Reading a nanobody interface, one mutant at a time

The target is a protein-tyrosine-phosphatase from Euteleostomi.

Target sequence: MLQLCKITDALLIGNARSACSDELIGREGVTLCVNVSKQQPFPSARVGTLRVPVYDDPNENLYKYFDRCADAVQDEAGRGGRTVVYCKNGRSRSATVCVAYLMKHRSLSLTDAFQEGGTVVQ

Starting nanobody, numbered sequentially along the chain: QVQLVESGGGLVQPGGSLRLSCAASGFISSEYIMGWYRQAPGKQRELVARFISERYANYADSVKGRFTISGDNAKNTVYLQMNSLKPEDTAVYYCNAIRYDRGEGYTRYDYWGQGTQVTVSS

Modelled complex:
Amino acid sequence: MLQLCKITDALLIGNARSACSDELIGREGVTLCVNVSKQQPFPSARVGTLRVPVYDDPNENLYKYFDRCADAVQDEAGRGGRTVVYCKNGRSRSATVCVAYLMKHRSLSLTDAFQEGGTVVQ
Amino acid sequence: QVQLVESGGGLVQPGGSLRLSCAASGFISSEYIMGWYRQAPGKQRELVARFISERYANYADSVKGRFTISGDNAKNTVYLQMNSLKPEDTAVYYCNAIRYDRGEGYTRYDYWGQGTQVTVSS
């Protein structure tokens, strides 16, 4: 089943197959796609695109992308848009970026952000 | 060079209807996403409706069921049909066009019209 899971009113998380469904992207009102992968595609829909080119590897350093991603998500939310953050499987990489956003712009502790970002995905 | 011209504002009684139009001139392409924002005195500008595609639109919760956004690609025009108007809908309504660069680095260009006044009062 294709679906995008809600983290906030303006932030969704999913896998690449769901995020590349133009129908689902349109139905959910997505305006920005944050793609946390080297090779997964973007949808054909007219949305903003931001790639975080990292492997699915626990040793990948996502830290250097956190500010840019978190700020993009917040800017889009401030303009009434909605962002989906995704990687191939919609799990560790995309969840980590969502946690970074929650910590930076929702003032959550690491523990609280990890629970919100990890709980929704799993 | 994108120019946006709004029309259709005016004074209307509560419960009334208005239809706003936004004509884009210059060489607007299918890459632009158009929408309506509004700003009441002393308030921040807020999203009213965004035209994602012929099948999908985003609406602010406060206008869902009362306002309908539509587009006419042949005329490069978007419309906002506003029904069951309330005093709280009083604002300057702005047409907006957004273009994203597709280079995966998240660059967004916003274009704004000059606004059209909508006043809902008895």
């Amino acid at each position: 089943m294709l679906q995008l899971c809600k983290i906030t009113d303006a932030l969704l998380i999913g896998n690449a197959r769901s995020a590349c469904s133009d129908e689902l992207i349109g139905r959910e009102g997505v305006t920005l796609c944050v793609n946390v992968s080297k090779q997964q595609p973007f949808p054909s829909a007219r949305v903003g695109t931001l790639r975080v080119p990292v492997y699915d590897d626990p040793n990948e350093n996502l830290y250097k992308y956190f500010d840019r991603c978190a700020d993009a998500v917040q800017d889009e939310a401030g303009r009434g848009g909605r962002t989906v953050v995704y990687c191939k499987n919609g799990r560790s990489r995309s969840a980590t970026v969502c946690v970074a956003y929650l910590m930076k712009h929702r003032s959550l502790s690491l523990t609280d952000a990890f629970q919100e970002g990890g709980t929704v995905v799993q | 060079q994108v120019q946006l011209v709004e029309s259709g504002g005016g004074l209307v009684q509560p419960g009334g209807s208005l239809r706003l139009s936004c004509a884009a001139s210059g060489f607007i392409s299918s890459e632009y996403i158009m929408g309506w924002y509004r700003q009441a005195p002393g308030k921040q500008r807020e999203l009213v409706a965004r035209f994602i595609s012929e099948r999908y639109a985003n609406y602010a919760d406060s206008v869902k069921g009362r306002f309908t956004i539509s587009g006419d690609n042949a005329k490069n025009t978007v419309y906002l049909q506003m029904n069951s108007l309330k005093p709280e809908d009083t604002a300057v309504y702005y047409c907006n066009a957004i273009r994203y660069d597709r280079g995966e680095g998240y660059t967004r260009y916003d274009y704004w019209g000059q606004g059209t006044q909508v006043t809902v009062s008895s």

All structures here are computer models of the target with its binder, and the binding outcomes are predicted from them rather than measured.

What happens with R to G at position 50 of the binder? This CDR2 arginine rests against target T31, forms a salt bridge with E76 and hydrogen bonds to the backbone of R79.

Prediction: The mutation is expected to reduce affinity greatly, and no reliable binding arrangement emerges. Glycine has no side chain, so the likely cause is the loss of the arginine's reach and charge. The starting design remains the running best.

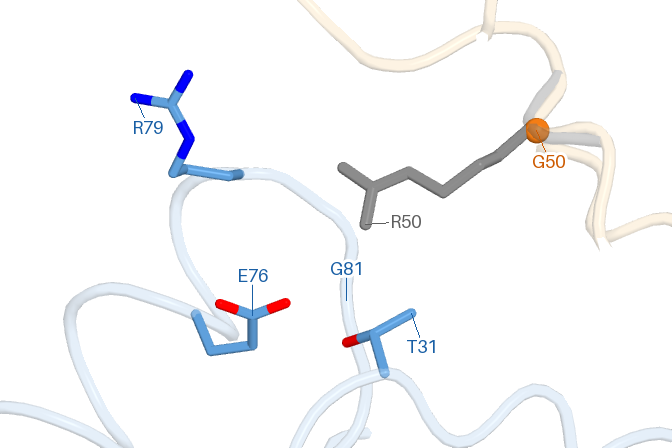
R to G at position 50, overlaid on the earlier pose near T31, E76, R79 and G81, with the old side chain gray, the new residue orange and the target blue. In every panel, a dashed line is a polar contact in that particular model; the discussion ignores those that don't recur across predictions.

What about D to E at position 101, in CDR3, where the aspartate only grazes target T49?

Prediction: Affinity is expected to rise greatly, and this mutant becomes the running best. The longer glutamate still only grazes T49. Elsewhere, binder Y106 gains packing against target E76, binder R50 comes near the like-charged target R79, and binder R102 loses its hydrogen bond to the backbone of target V47. These shifts do not readily explain so large a gain.

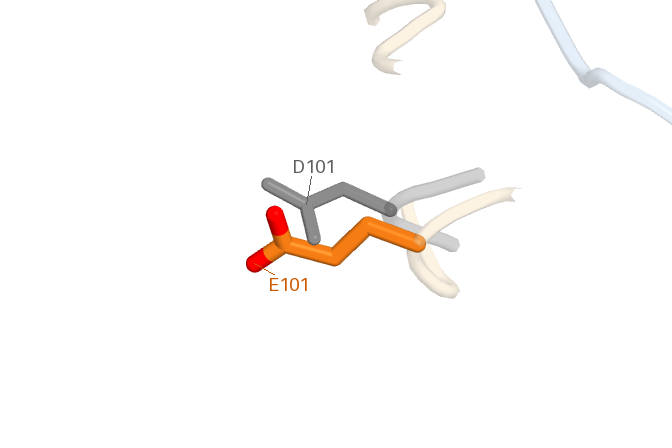
D to E at position 101, with no target residue near enough to be drawn.

How does the binder fare with S to Y at position 30 and R to E at position 108? In CDR1, S30 makes a backbone hydrogen bond to target R46. In CDR3, R108 forms salt bridges with target D75 and E76 and lies against R79, despite their shared charge.

Prediction: The pair is expected to reduce affinity sharply, leaves no dependable model of the complex and is dropped. A glutamate may be repelled by D75 and E76, but the bulkier residue at position 30 could also be responsible.

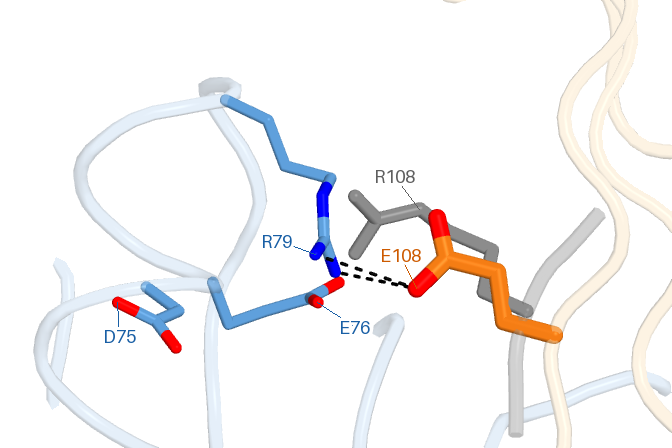
R to E at position 108, with target D75, E76 and R79.

What does R to Y at position 108 do by itself, replacing that arginine beside target D75, E76 and R79?

Prediction: It is expected to enhance affinity and joins the running best. The tyrosine hydrogen bonds to D75 and R79 and packs against R79. A neutral, polar ring plausibly suits this patch because it can engage both acid and base without repelling either. Binder E101 and E104 gain backbone hydrogen bonds to target T49, while some contacts disappear, including a salt bridge from binder R55 to target E23.

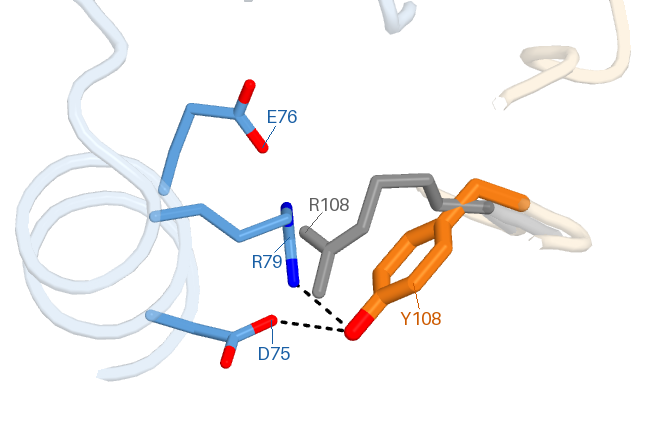
R to Y at position 108, with target D75, E76 and R79.

What follows from I to L at position 52 together with G to D at position 103? I52, in CDR2, makes a backbone hydrogen bond to target R46, while G103, in CDR3, hardly meets target T49.

Prediction: Enhanced affinity is expected, and both mutations are carried forward. The leucine keeps the bond to R46 and adds packing against target G29, whose backbone also gains a hydrogen bond from binder N58. D103 stays at the margin of T49. A closer CDR2 fit may be the reason, although neither mutation is tested alone.

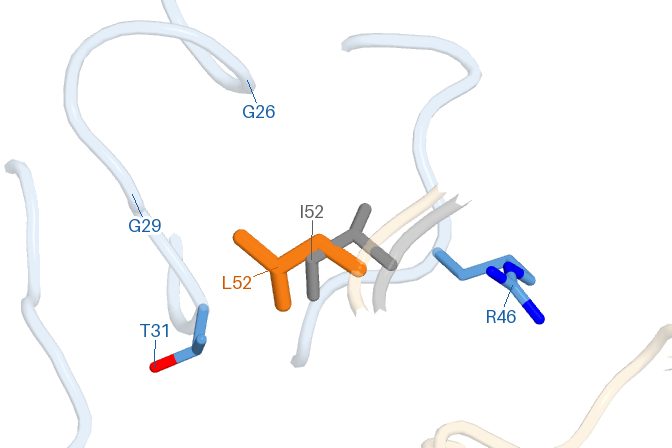
I to L at position 52, with target G26, G29, T31 and R46.

What is the effect of E to Y at position 104 plus Y to R at position 108? E104, in CDR3, packs against target F42 and R51, makes backbone hydrogen bonds to T49 and R51, and forms a salt bridge with R51. Y108 hydrogen bonds to target D75 and R79.

Prediction: This mutant is expected to reduce affinity, so the running best stands. Y104 keeps the backbone bonds and packs against F42 and T49, but the salt bridge is gone. R108 pairs with D75 while returning a positive charge to the side of R79, and binder Y106 loses some contact with target D75 and E76. Either mutation could contribute.

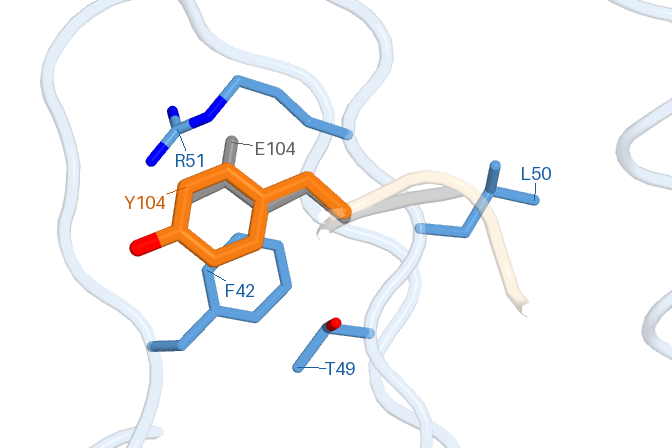
E to Y at position 104, with target F42, T49, L50 and R51.

What comes of E to Q at position 31, a CDR1 residue that just brushes target R46?

Prediction: Affinity is expected to stay about the same, and the mutation is not kept. Glutamine brushes R46 just as lightly, which suggests that the negative charge here contributes little.

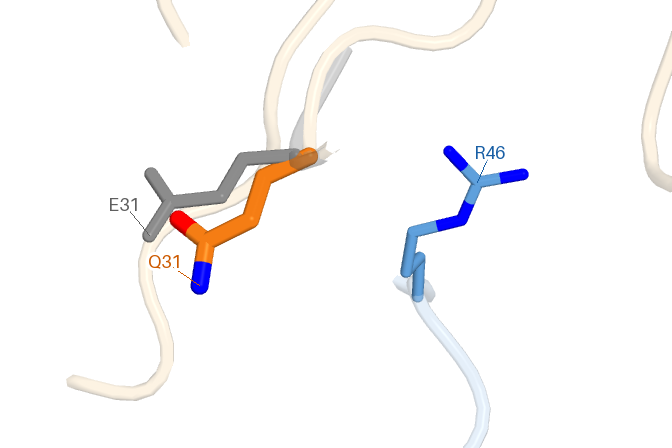
E to Q at position 31, with target R46.

How about Y to R at position 106? This CDR3 tyrosine packs against target L32, L50, A72, D75 and E76. It hydrogen bonds to D75, E76 and R79, and its backbone pairs with that of T49.

Prediction: A large drop in affinity is expected, with no credible bound arrangement, and Y106 stays. Despite the nearby acids, a flexible, charged arginine is probably a poor substitute for a ring lying against leucines and alanine.

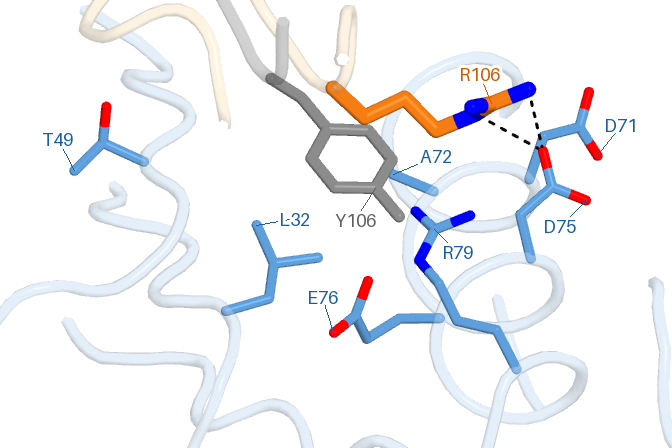
Y to R at position 106, with target L32, T49, D71, A72, D75, E76 and R79.

Where does R to Y at position 102 lead? This CDR3 arginine hydrogen bonds to the backbone of P43 and A45 in a target loop.

Prediction: The mutation is expected to reduce affinity severely and is discarded, with the binder's placement left uncertain. Arginine can donate hydrogen bonds to several backbone carbonyls at once, which a tyrosine hydroxyl presumably cannot match.

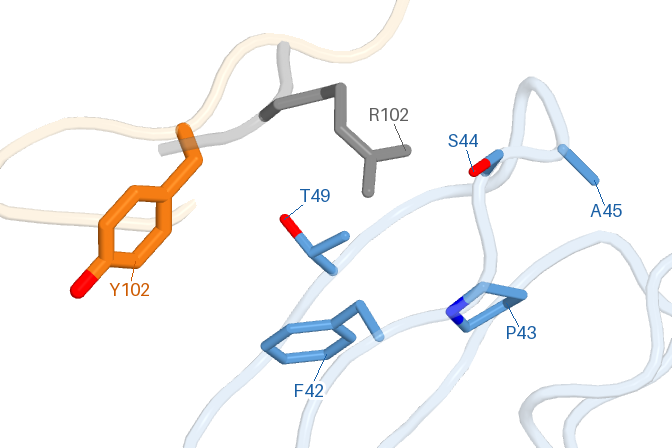
R to Y at position 102, overlaid on the earlier pose near target F42, P43, S44, A45 and T49.

What if E to I at position 31 is combined with I to F at position 98? E31 has only a glancing contact with target R46, as does CDR3 residue I98 with target R79.

Prediction: Affinity is expected to fall steeply, no convincing complex forms, and neither mutation is kept. Such faint contacts do not explain the loss, and the two effects cannot be separated.

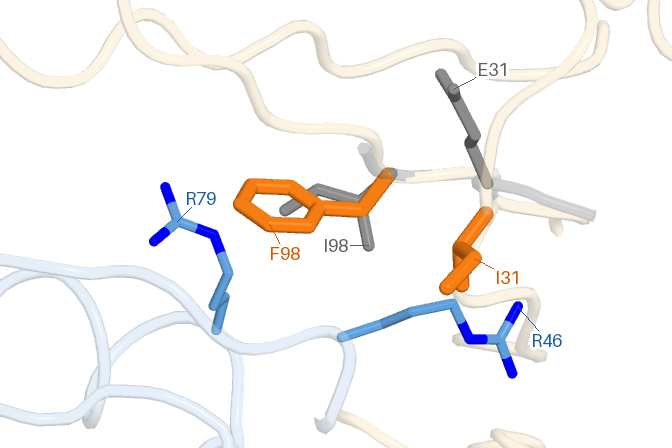
I to F at position 98 and E to I at position 31, overlaid on the earlier pose near target R46 and R79.

What does R to G at position 50 do in the current running best? Here the arginine pairs with target E76 and bonds to the backbone of R79, close to that residue's positive charge.

Prediction: Once again, greatly reduced affinity is expected, without a reliable placement, so R50 stays. The improvements elsewhere apparently cannot make up for its contacts.

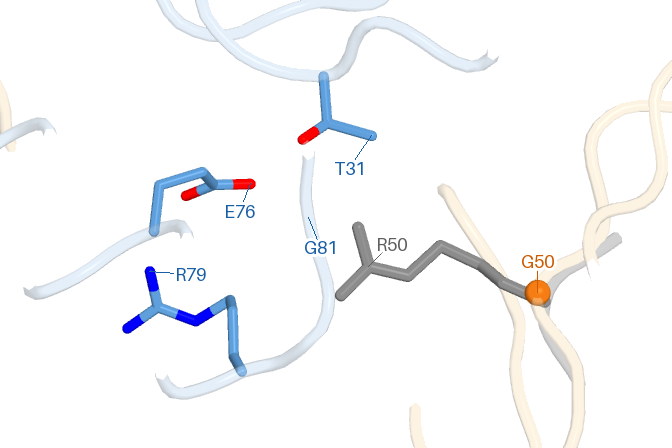
R to G at position 50, overlaid on the earlier pose near target T31, E76, R79 and G81.

How does Y to W at position 106 play out, where the tyrosine lies against target L32, L50 and A72 and bonds to D75, E76 and R79?

Prediction: It is expected to reduce affinity greatly and is set aside, having produced no dependable complex. Tryptophan is aromatic too, but it is larger and has no hydroxyl. The site seems to need tyrosine's particular shape and polar tip.

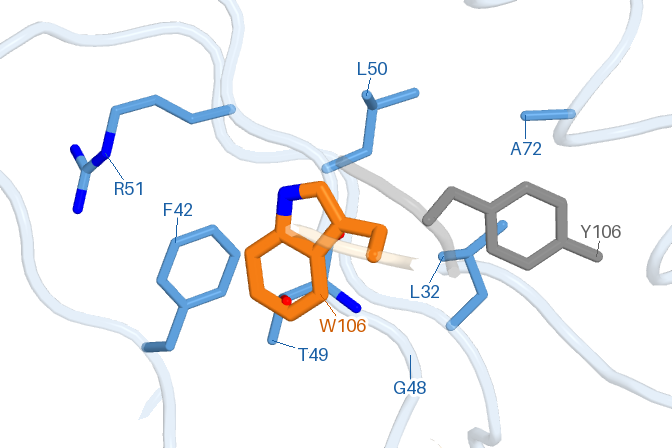
Y to W at position 106, overlaid on the earlier pose near target L32, F42, G48, T49, L50, R51 and A72.

What results from Y to S at position 106 with Y to R at position 108? Both tyrosines hydrogen bond to target D75 and R79, and Y106 also packs between the target's strands and helix.

Prediction: A major loss of affinity is expected, and the running best is unchanged. S106 retains only the backbone pairing with T49 and packing against L50. R108 forms a salt bridge with D75 but sits beside the like-charged R79, and binder Y100 stops packing against target E76. The combination probably loosens the hold on this helix.

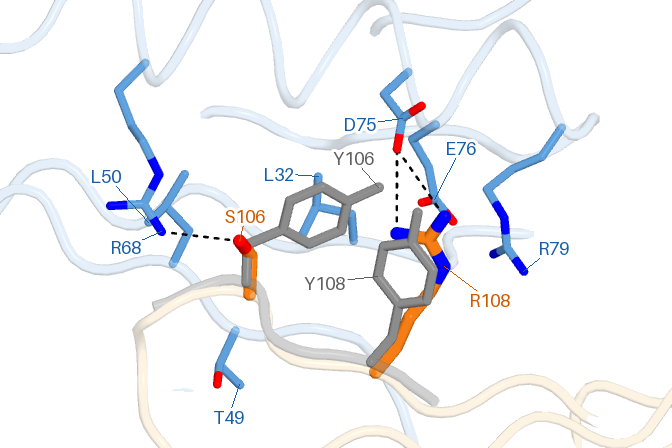
Y to S at position 106 and Y to R at position 108, with target L32, T49, L50, R68, D75, E76 and R79.

What about R to D at position 50, where the arginine pairs with target E76 and lies close to R79?

Prediction: Sharply reduced affinity is expected, with no trustworthy placement, and the mutation is dropped. The short aspartate probably cannot replace the arginine's bonds, and it may also repel E76.

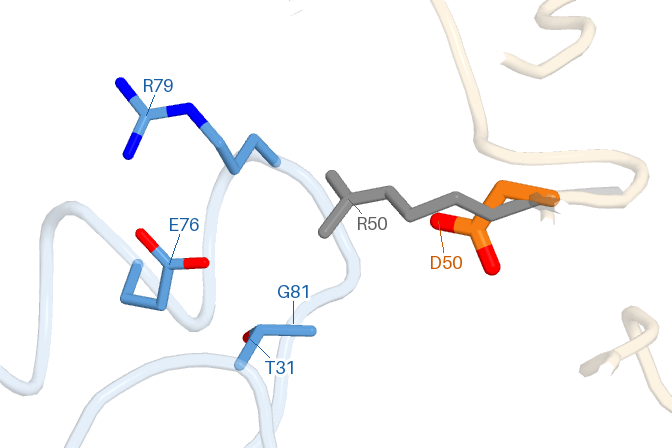
R to D at position 50, overlaid on the earlier pose near target T31, E76, R79 and G81.

How does R to T at position 50 compare, replacing the same link to target E76 and the R79 backbone?

Prediction: It is likewise expected to reduce affinity greatly and gives no convincing complex, so R50 remains. Glycine, aspartate and threonine all lack arginine's length and positive charge, the likely common cause.

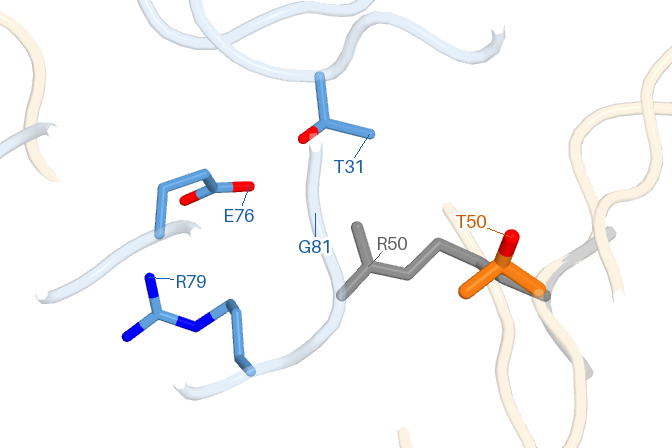
R to T at position 50, overlaid on the earlier pose near target T31, E76, R79 and G81.

And Y to S at position 106 alone, replacing the ring that spans from target L32 and L50 to D75, E76 and R79?

Prediction: Affinity is expected to fall, though less than when R108 accompanies the serine, and the mutation is not kept. S106 holds on to the T49 backbone and L50 but loses the helix, while binder Y100 gains packing against target T31. A small residue seems to fit more easily than arginine or tryptophan, yet leaves the site underfilled.

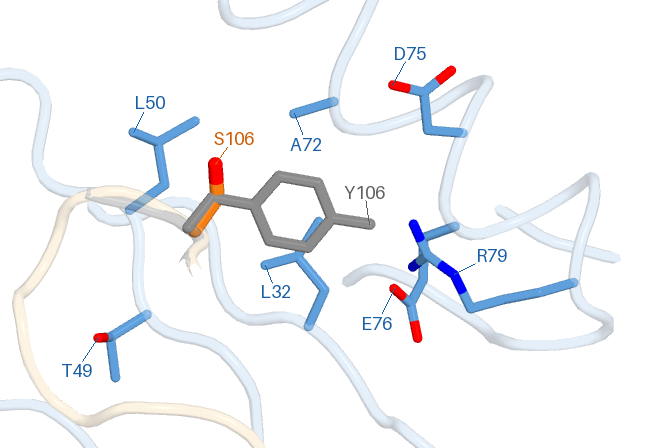
Y to S at position 106, with target L32, T49, L50, A72, D75, E76 and R79.

What happens with Y to I at position 32, a CDR1 residue whose backbone hydrogen bonds to target R46?

Prediction: Little change in affinity is expected, and the running best stands. Isoleucine keeps the bond, although binder Y108 loses its hydrogen bond to target R79. The side chain probably matters little because the contact runs through the backbone.

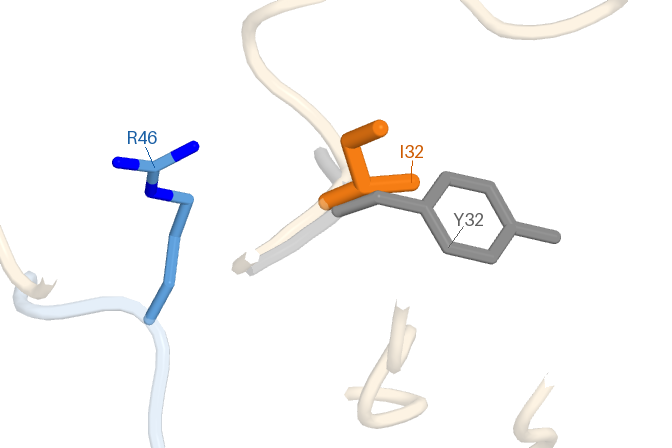
Y to I at position 32, with target R46.

What comes of E to Y at position 101 with Y to P at position 108? E101 makes a backbone hydrogen bond to target T49, and Y108 bonds to D75 and R79.

Prediction: The pair is expected to reduce affinity greatly and is discarded. Y101 only skims T49, while P108 packs against R79 without either hydrogen bond. The lost bonds, or proline's constraint on the loop, could be responsible, but neither mutation is isolated.

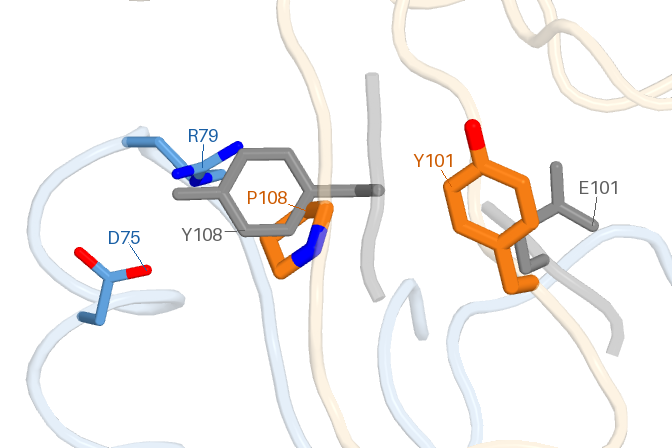
Y to P at position 108 and E to Y at position 101, with target D75 and R79.

The overall best carries I to L at position 52, D to E at position 101, G to D at position 103 and R to Y at position 108. Its affinity is expected to be far higher than that of the starting design.

Final sequence: QVQLVESGGGLVQPGGSLRLSCAASGFISSEYIMGWYRQAPGKQRELVARFLSERYANYADSVKGRFTISGDNAKNTVYLQMNSLKPEDTAVYYCNAIRYERDEGYTYYDYWGQGTQVTVSS

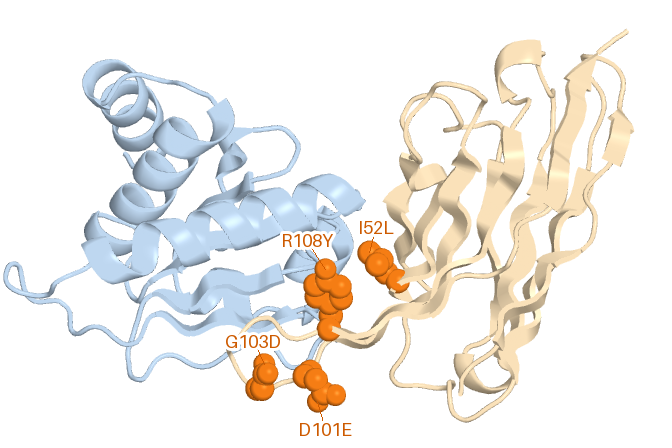
The whole final complex, with the target pale blue, the binder pale orange and the side chains that differ from the start as orange spheres.

The predictions favor a binder that holds the target helix at D75, E76 and R79 while CDR3 pairs with the strand at T49 and R51. They favor long, positive arginines at binder position 50, for target E76 and the R79 backbone, and at 102, for the backbone of target P43 and A45. Tyrosine is preferred at 106, combining packing with hydrogen bonds, and at 108, where the target presents both charges. Glutamate is favored over aspartate at 101, for unclear reasons. With less certainty, the predictions support glutamate at 104 facing target R51, and leucine at 52 together with aspartate at 103. Glutamine at 31 and isoleucine at 32 are tolerated. The changes to avoid are short side chains at 50, tyrosine at 102, arginine, tryptophan or serine at 106, and probably charge or proline at 108.